Designing a minibinder against an actinomycete helix-turn-helix protein

A surface that mixes aromatic and aliphatic side chains with charged and polar ones poses a chemical problem: a binder must cover the greasy parts without stranding polar groups away from water. Our site is such a surface, on a helix-turn-helix domain-containing protein from Actinomycetes. All structures and binding effects described here are computed, not measured.

Target sequence: MTSRQRPSAARPLSLAPSQAAPPALPQRYLSPEDVAALFGVPLETVYQWRRKRTGPPGFRVGRHLRYDPNAVAQWVADQTGEAA

Starting binder, 74 residues: SSEAIDNFLNLVESFINSQEPLPVPPEFVERIATTMIRALANARGRTPRQRRRARRLRRALRRLLRRIRRQRRQ

Predicted complex (target, then binder):
């Protein structure tokens, strides 16, 4: 009787978030969690911004909400320069 | 909102002053900072308060970029 282990050795995985898209998309986008951390707010606040259209613009890759770092940066600049 | 921008500015200044790790991968921060500096130069504030905030943020972002580059050289 031969004891068989799993077919492949366990390796740390580096998941690339761009599997739904062709090579034209950037390697990584920000997640809602990344945006929350970047701005020092709870994740719930980021989703509230999405609903109210008061935060940085996001887009979907499949079912996942993602943020282009350049769009986030532009949003910050616009907020800093606009009067209330 | 204004609160989010203030929080971001405070996080940047805290990183510069305290050397705590950034809450996001440094390559994202570098890309964001570079784009922000460019965008802020093009979209100046209309009030003195907005102009002061834009100047403060650009200054902080340039300091952040210098810090990140030094750390990556190590």

Each variant is made from the current lead, initially this starting binder, and every changed residue is the binder's.

With tryptophan in place of Leu40, in helix 2, the first variant should bind about as well as the starting design. The indole keeps leucine's contacts with target Ala77 and Thr80 and adds a hydrogen bond to the latter, for no evident gain. Leucine stays.

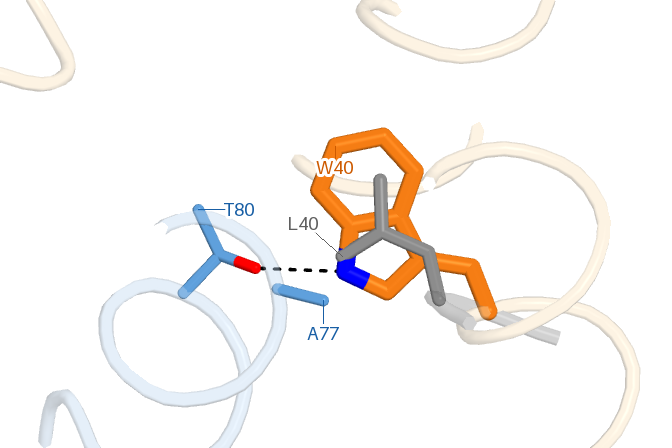
Tryptophan (orange) in place of Leu40 (gray), with target Ala77 and Thr80 (blue). Here and below, any dashes link polar atoms that lie close in one sampled model; a bond that most other predictions lack is treated as absent in the text.

Tryptophan in place of Gln50, in helix 3, makes the predicted interaction neither stronger nor weaker. Packing moves from target Glu82 and Ala83 to Thr80 and Gly81, and a hydrogen bond moves from the backbone of Glu82 to that of Ala77. The trade looks even, and glutamine stays.

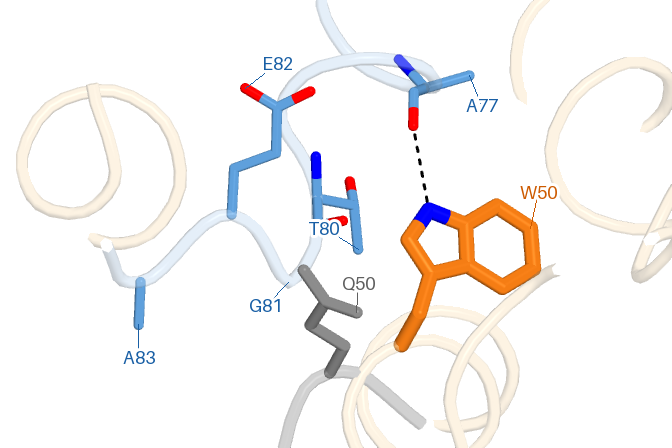
Tryptophan in place of Gln50, with target Ala77 and Thr80 through Ala83.

Introducing leucine in place of Met36, in helix 2, is predicted to raise binding greatly. Methionine rests against target Ala73 and Val76; leucine also reaches Ala77, its branched shape probably fitting this small nonpolar patch better. Binder Ala4 also gains target Phe39, and binder Asn7 hydrogen-bonds to the target's Gly40 backbone. This becomes the current lead.

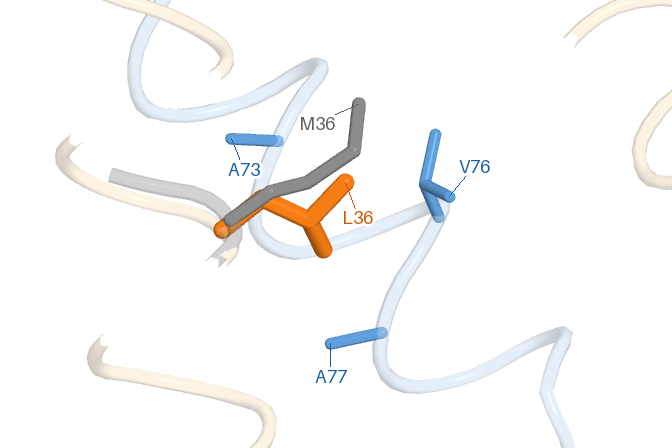
Leucine in place of Met36, with target Ala73, Val76 and Ala77.

The variant with arginine in place of Phe28 should bind far less avidly than the current lead. This helix 2 ring lies against target Gln27 through Leu30 and Pro69. The arginine variant cannot be placed reliably, so I can only infer that a flexible cation replaces that broad aromatic face poorly.

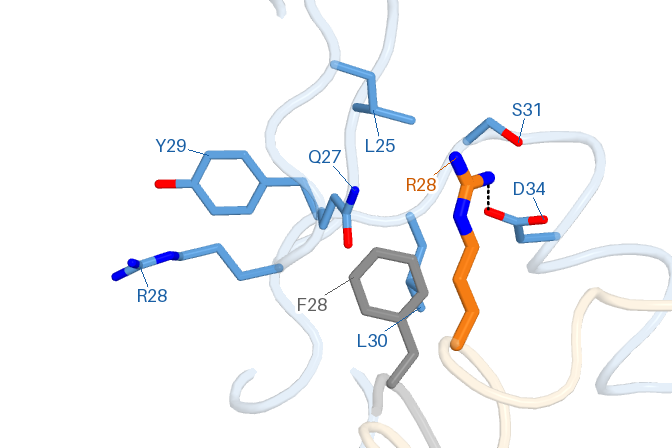
Arginine in place of Phe28, with target residues including Gln27 through Leu30.

Histidine in place of Arg31, also in helix 2, makes the modelled interaction much weaker. Arginine forms a salt bridge with target Asp68 and leans on Pro69; histidine keeps Pro69 and hydrogen-bonds to Asn70. Binder Thr35 and Leu40 lose packing against target Asn70 and Thr80 respectively, suggesting that the ring unsettles the helix's fit.

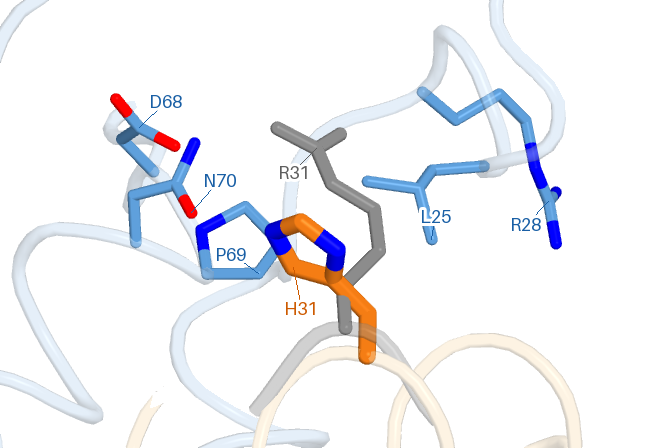
Histidine in place of Arg31, with target Asp68, Pro69 and Asn70.

Introducing isoleucine in place of Ser1, at the amino terminus, is expected to lower binding sharply. A hydrogen bond to target Gln79 gives way to packing against Thr54, Trp75 and Gln79, which apparently does not compensate. Binder Arg31 also loses its salt bridge and approaches the like-charged target Arg28.

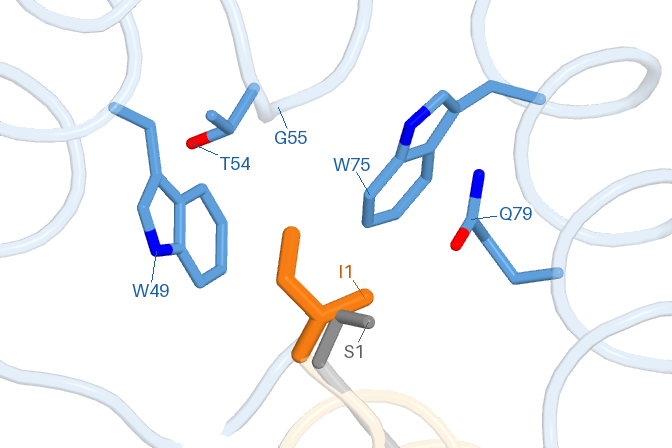
Isoleucine in place of Ser1, with target Thr54, Trp75 and Gln79.

The variant with glutamine in place of Arg31 and methionine in place of Leu36 should bind far less avidly. Glutamine keeps target Pro69 and exchanges the Asp68 salt bridge for a hydrogen bond to Asn70, while methionine gives up target Ala77. The earlier comparison at position 36 makes methionine a suspect, but this pair cannot apportion the loss.

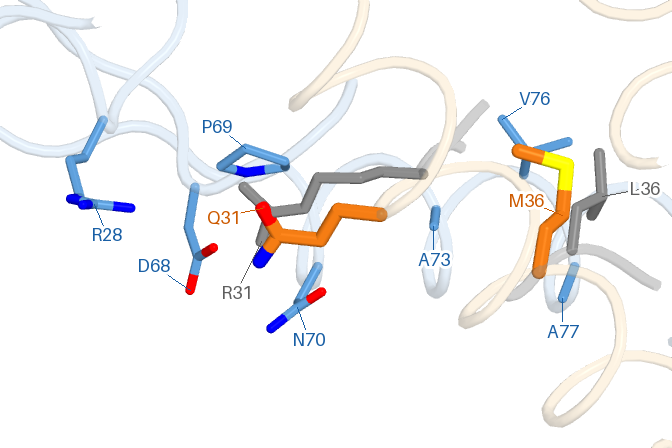
Glutamine and methionine in place of Arg31 and Leu36, with target Asp68, Asn70, Ala73 and Ala77.

Relative to the current lead, tyrosine in place of Phe8, in helix 1, makes the computed interaction much weaker. The ring keeps target Leu38 and Phe39 but loses Val76, and binder Ala4, Asn7 and Arg31 each lose a contact. The added hydroxyl is probably unwelcome among these nonpolar neighbours.

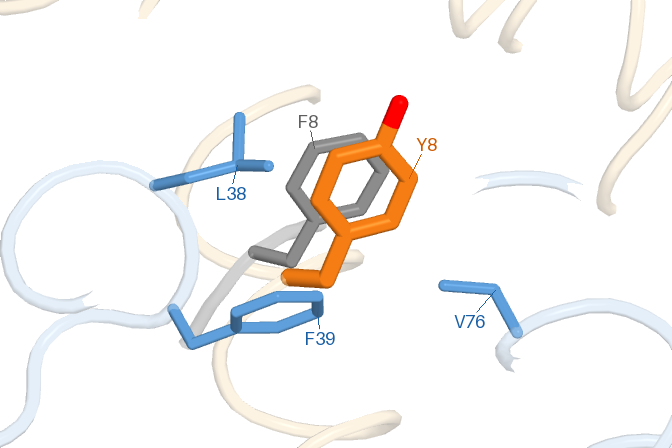
Tyrosine in place of Phe8, with target Leu38, Phe39 and Val76.

Introducing phenylalanine in place of Leu36 is predicted to lower binding severely. No dependable arrangement of the complex emerges, but the space leucine fills against target Ala73, Val76 and Ala77 may be too tight for a ring.

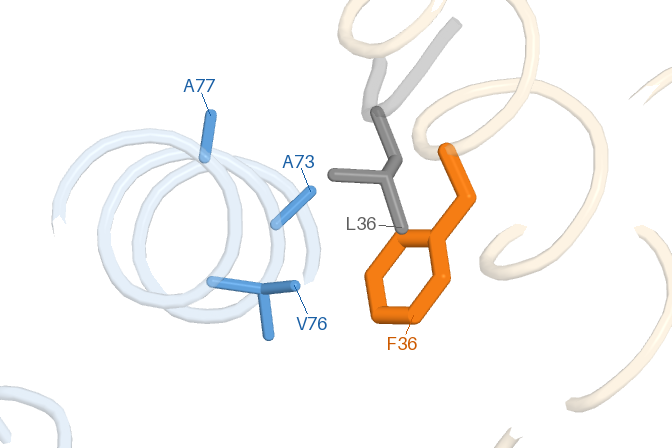
Phenylalanine in place of Leu36, with target Ala73, Val76 and Ala77.

The variant with phenylalanine in place of Arg46, in a loop, should bind much as the current lead does. Arginine only grazes target Glu82, and phenylalanine finds no lasting partner. The binder shifts and rearranges its helix 1 contacts without net benefit, so arginine stays.

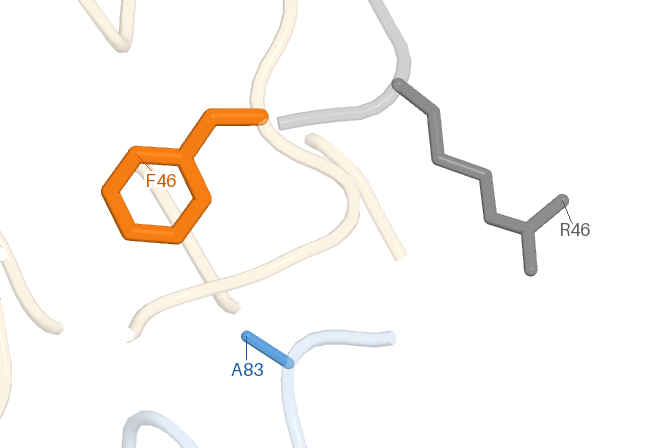
Phenylalanine in place of Arg46, with target Ala83 and the old binder overlaid on the new pose.

Tyrosine in place of Leu57, in helix 3, leaves the modelled interaction about as strong as before. It settles against target Thr80, which leucine only brushes, while binder Arg31 loses its salt bridge, so that bridge may be dispensable. The change is not kept.

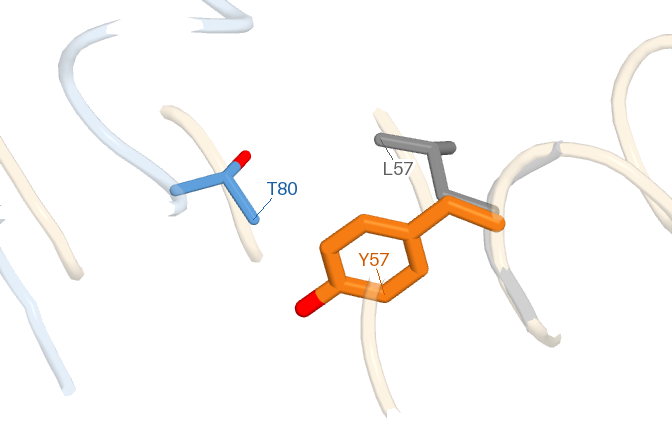
Tyrosine in place of Leu57, with target Thr80.

Introducing asparagine in place of Leu36 is expected to lower binding greatly. The amide hydrogen-bonds to the target backbone at Ala73 and Ala77 and still contacts Val76, but binder Asn7, Arg31 and Ile32 lose contacts. Asparagine is close to leucine in size, so the likely cost is stripping water from a polar group.

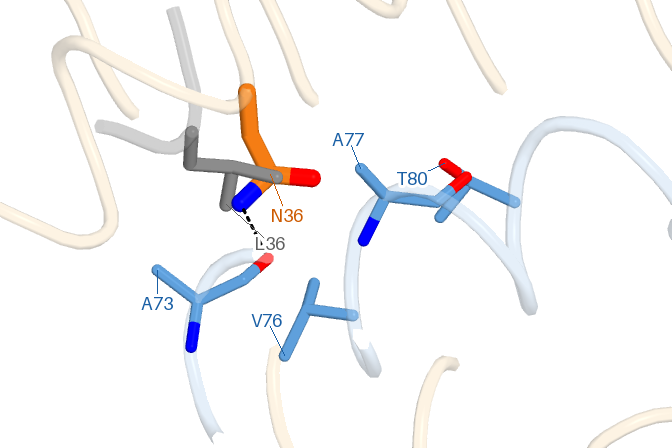
Asparagine in place of Leu36, with target Ala73, Val76, Ala77 and Thr80.

The variant with tyrosine in place of Arg31 should bind far less avidly. Contacts with target Asp68 and Pro69 vanish with nothing steady replacing them, and binder Asn7 loses its hydrogen bond to target Gly40. As with histidine, a ring seems ill suited here.

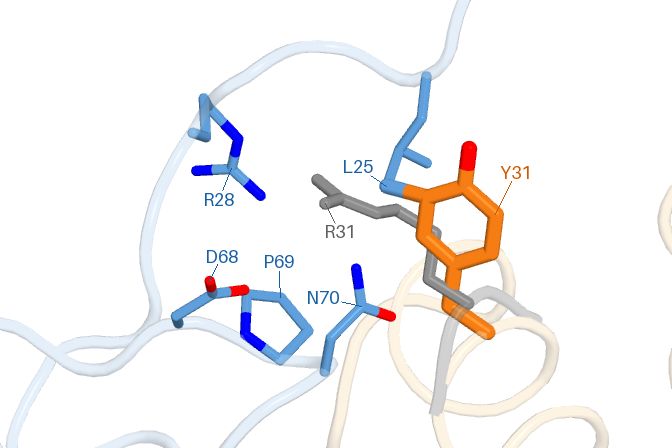
Tyrosine in place of Arg31, with target Asp68, Pro69 and Asn70.

Leucine in place of Ser1 makes the predicted interaction much weaker. Leucine scarcely reaches target Gln79, and both serine's hydrogen bond and binder Arg31's salt bridge disappear. Together with isoleucine, this suggests a preference for a small polar terminal residue.

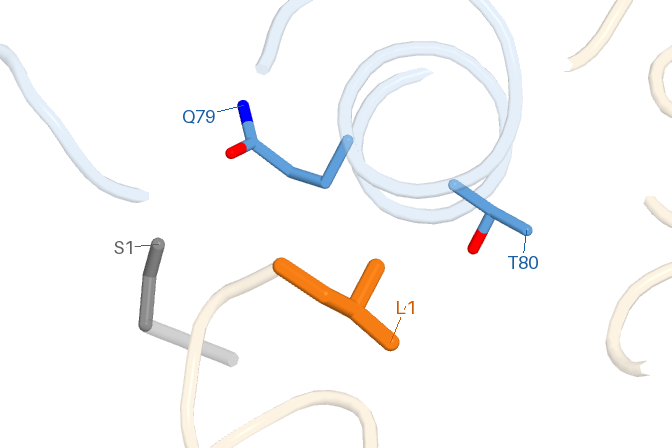
Leucine in place of Ser1, with target Gln79 and Thr80 and the old binder overlaid on the new pose.

Introducing isoleucine in place of Ala54, in helix 3, is predicted to raise binding. Alanine skims target Thr80, and isoleucine skims both Thr80 and Gly81, contacts too slight to explain the gain. This becomes the current lead, carrying Leu36 and Ile54.

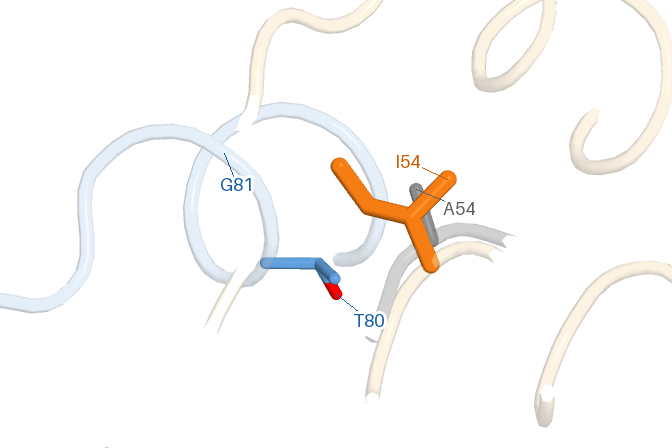
Isoleucine in place of Ala54, with target Thr80 and Gly81.

The variant with glycine in place of Ala39 should bind less avidly than this lead. Faint contacts with target Gln74 and Ala77 give way to an equally faint one with Thr80. Glycine's flexibility may matter more, by loosening helix 2.

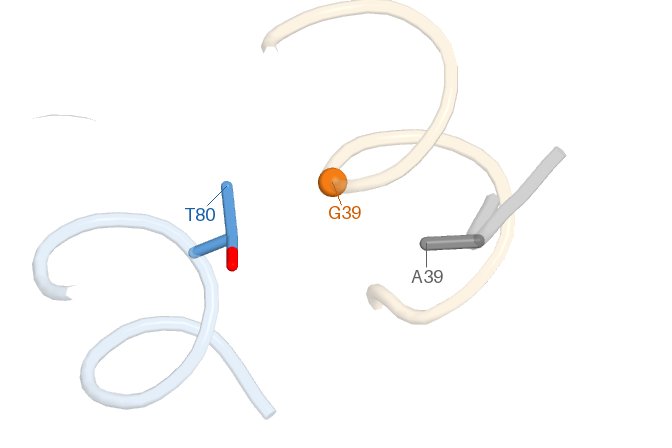
Glycine in place of Ala39, with target Thr80 and the old binder overlaid on the new pose.

Together, asparagine in place of Ser18 and glutamine in place of Arg31 make the computed interaction stronger. Loop position 18 has no persistent target contact either way. Glutamine keeps target Pro69 and hydrogen-bonds to Asn70, giving up arginine's bonds to Asp68 and the Arg28 backbone but also escaping Arg28's positive charge. That relief may help, although neither change is tested alone. Both enter the current lead, and glutamine evidently need not be harmful when Leu36 is present.

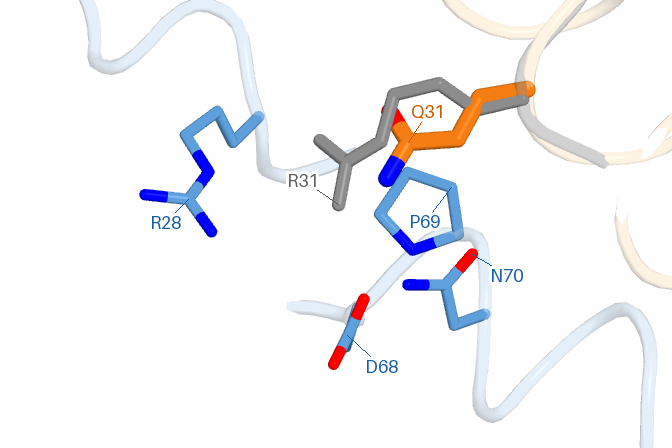
Glutamine in place of Arg31, with target Arg28, Asp68, Pro69 and Asn70.

Introducing leucine in place of Ala43, in a loop, is expected to lower binding. Alanine has no steady partner, whereas leucine reaches target Thr80 and the binder shifts. Binder Phe8 and Leu11 gain contacts, but Ala4 loses target Phe39 and Trp49, and Ile5 loses target Val76, apparently a poor exchange. Alanine stays.

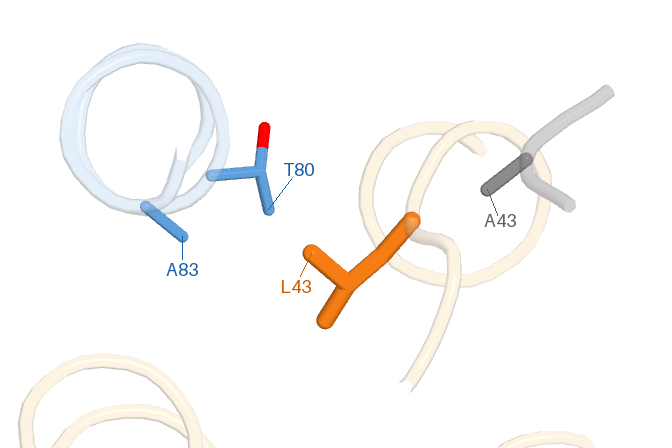
Leucine in place of Ala43, with target Thr80 and Ala83 and the old binder overlaid on the new pose.

The best design overall carries Asn18, Gln31, Leu36 and Ile54. Its interface is modelled with confidence, and it is predicted to bind far better than the start.

Final sequence: SSEAIDNFLNLVESFINNQEPLPVPPEFVEQIATTLIRALANARGRTPRQRRRIRRLRRALRRLLRRIRRQRRQ

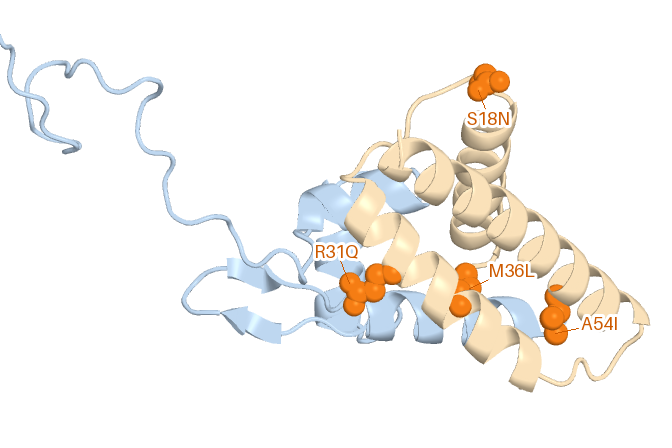
The final complex, with the target pale blue, the binder pale orange and the changed side chains as orange spheres.

For this target, the predictions favor closely fitted nonpolar side chains at three binder positions: leucine at 36 against target Ala73, Val76 and Ala77; phenylalanine at 8 against target Leu38, Phe39 and Val76; and phenylalanine at 28 against target Gln27 through Leu30 and Pro69. Around these they favor neutral hydrogen bonding, from Ser1 to target Gln79 and from Thr35 and Gln31 (in company with Asn18) to target Asn70, plus isoleucine at peripheral position 54.

They argue against methionine, a ring or an amide at 36, a hydroxyl at 8, arginine at 28, rings at 31, large greasy residues at 1, glycine at 39 and leucine at 43. Aromatics at 40, 46, 50 and 57 bring no predicted gain, so fit at the central positions appears to matter more than extra bulk around them.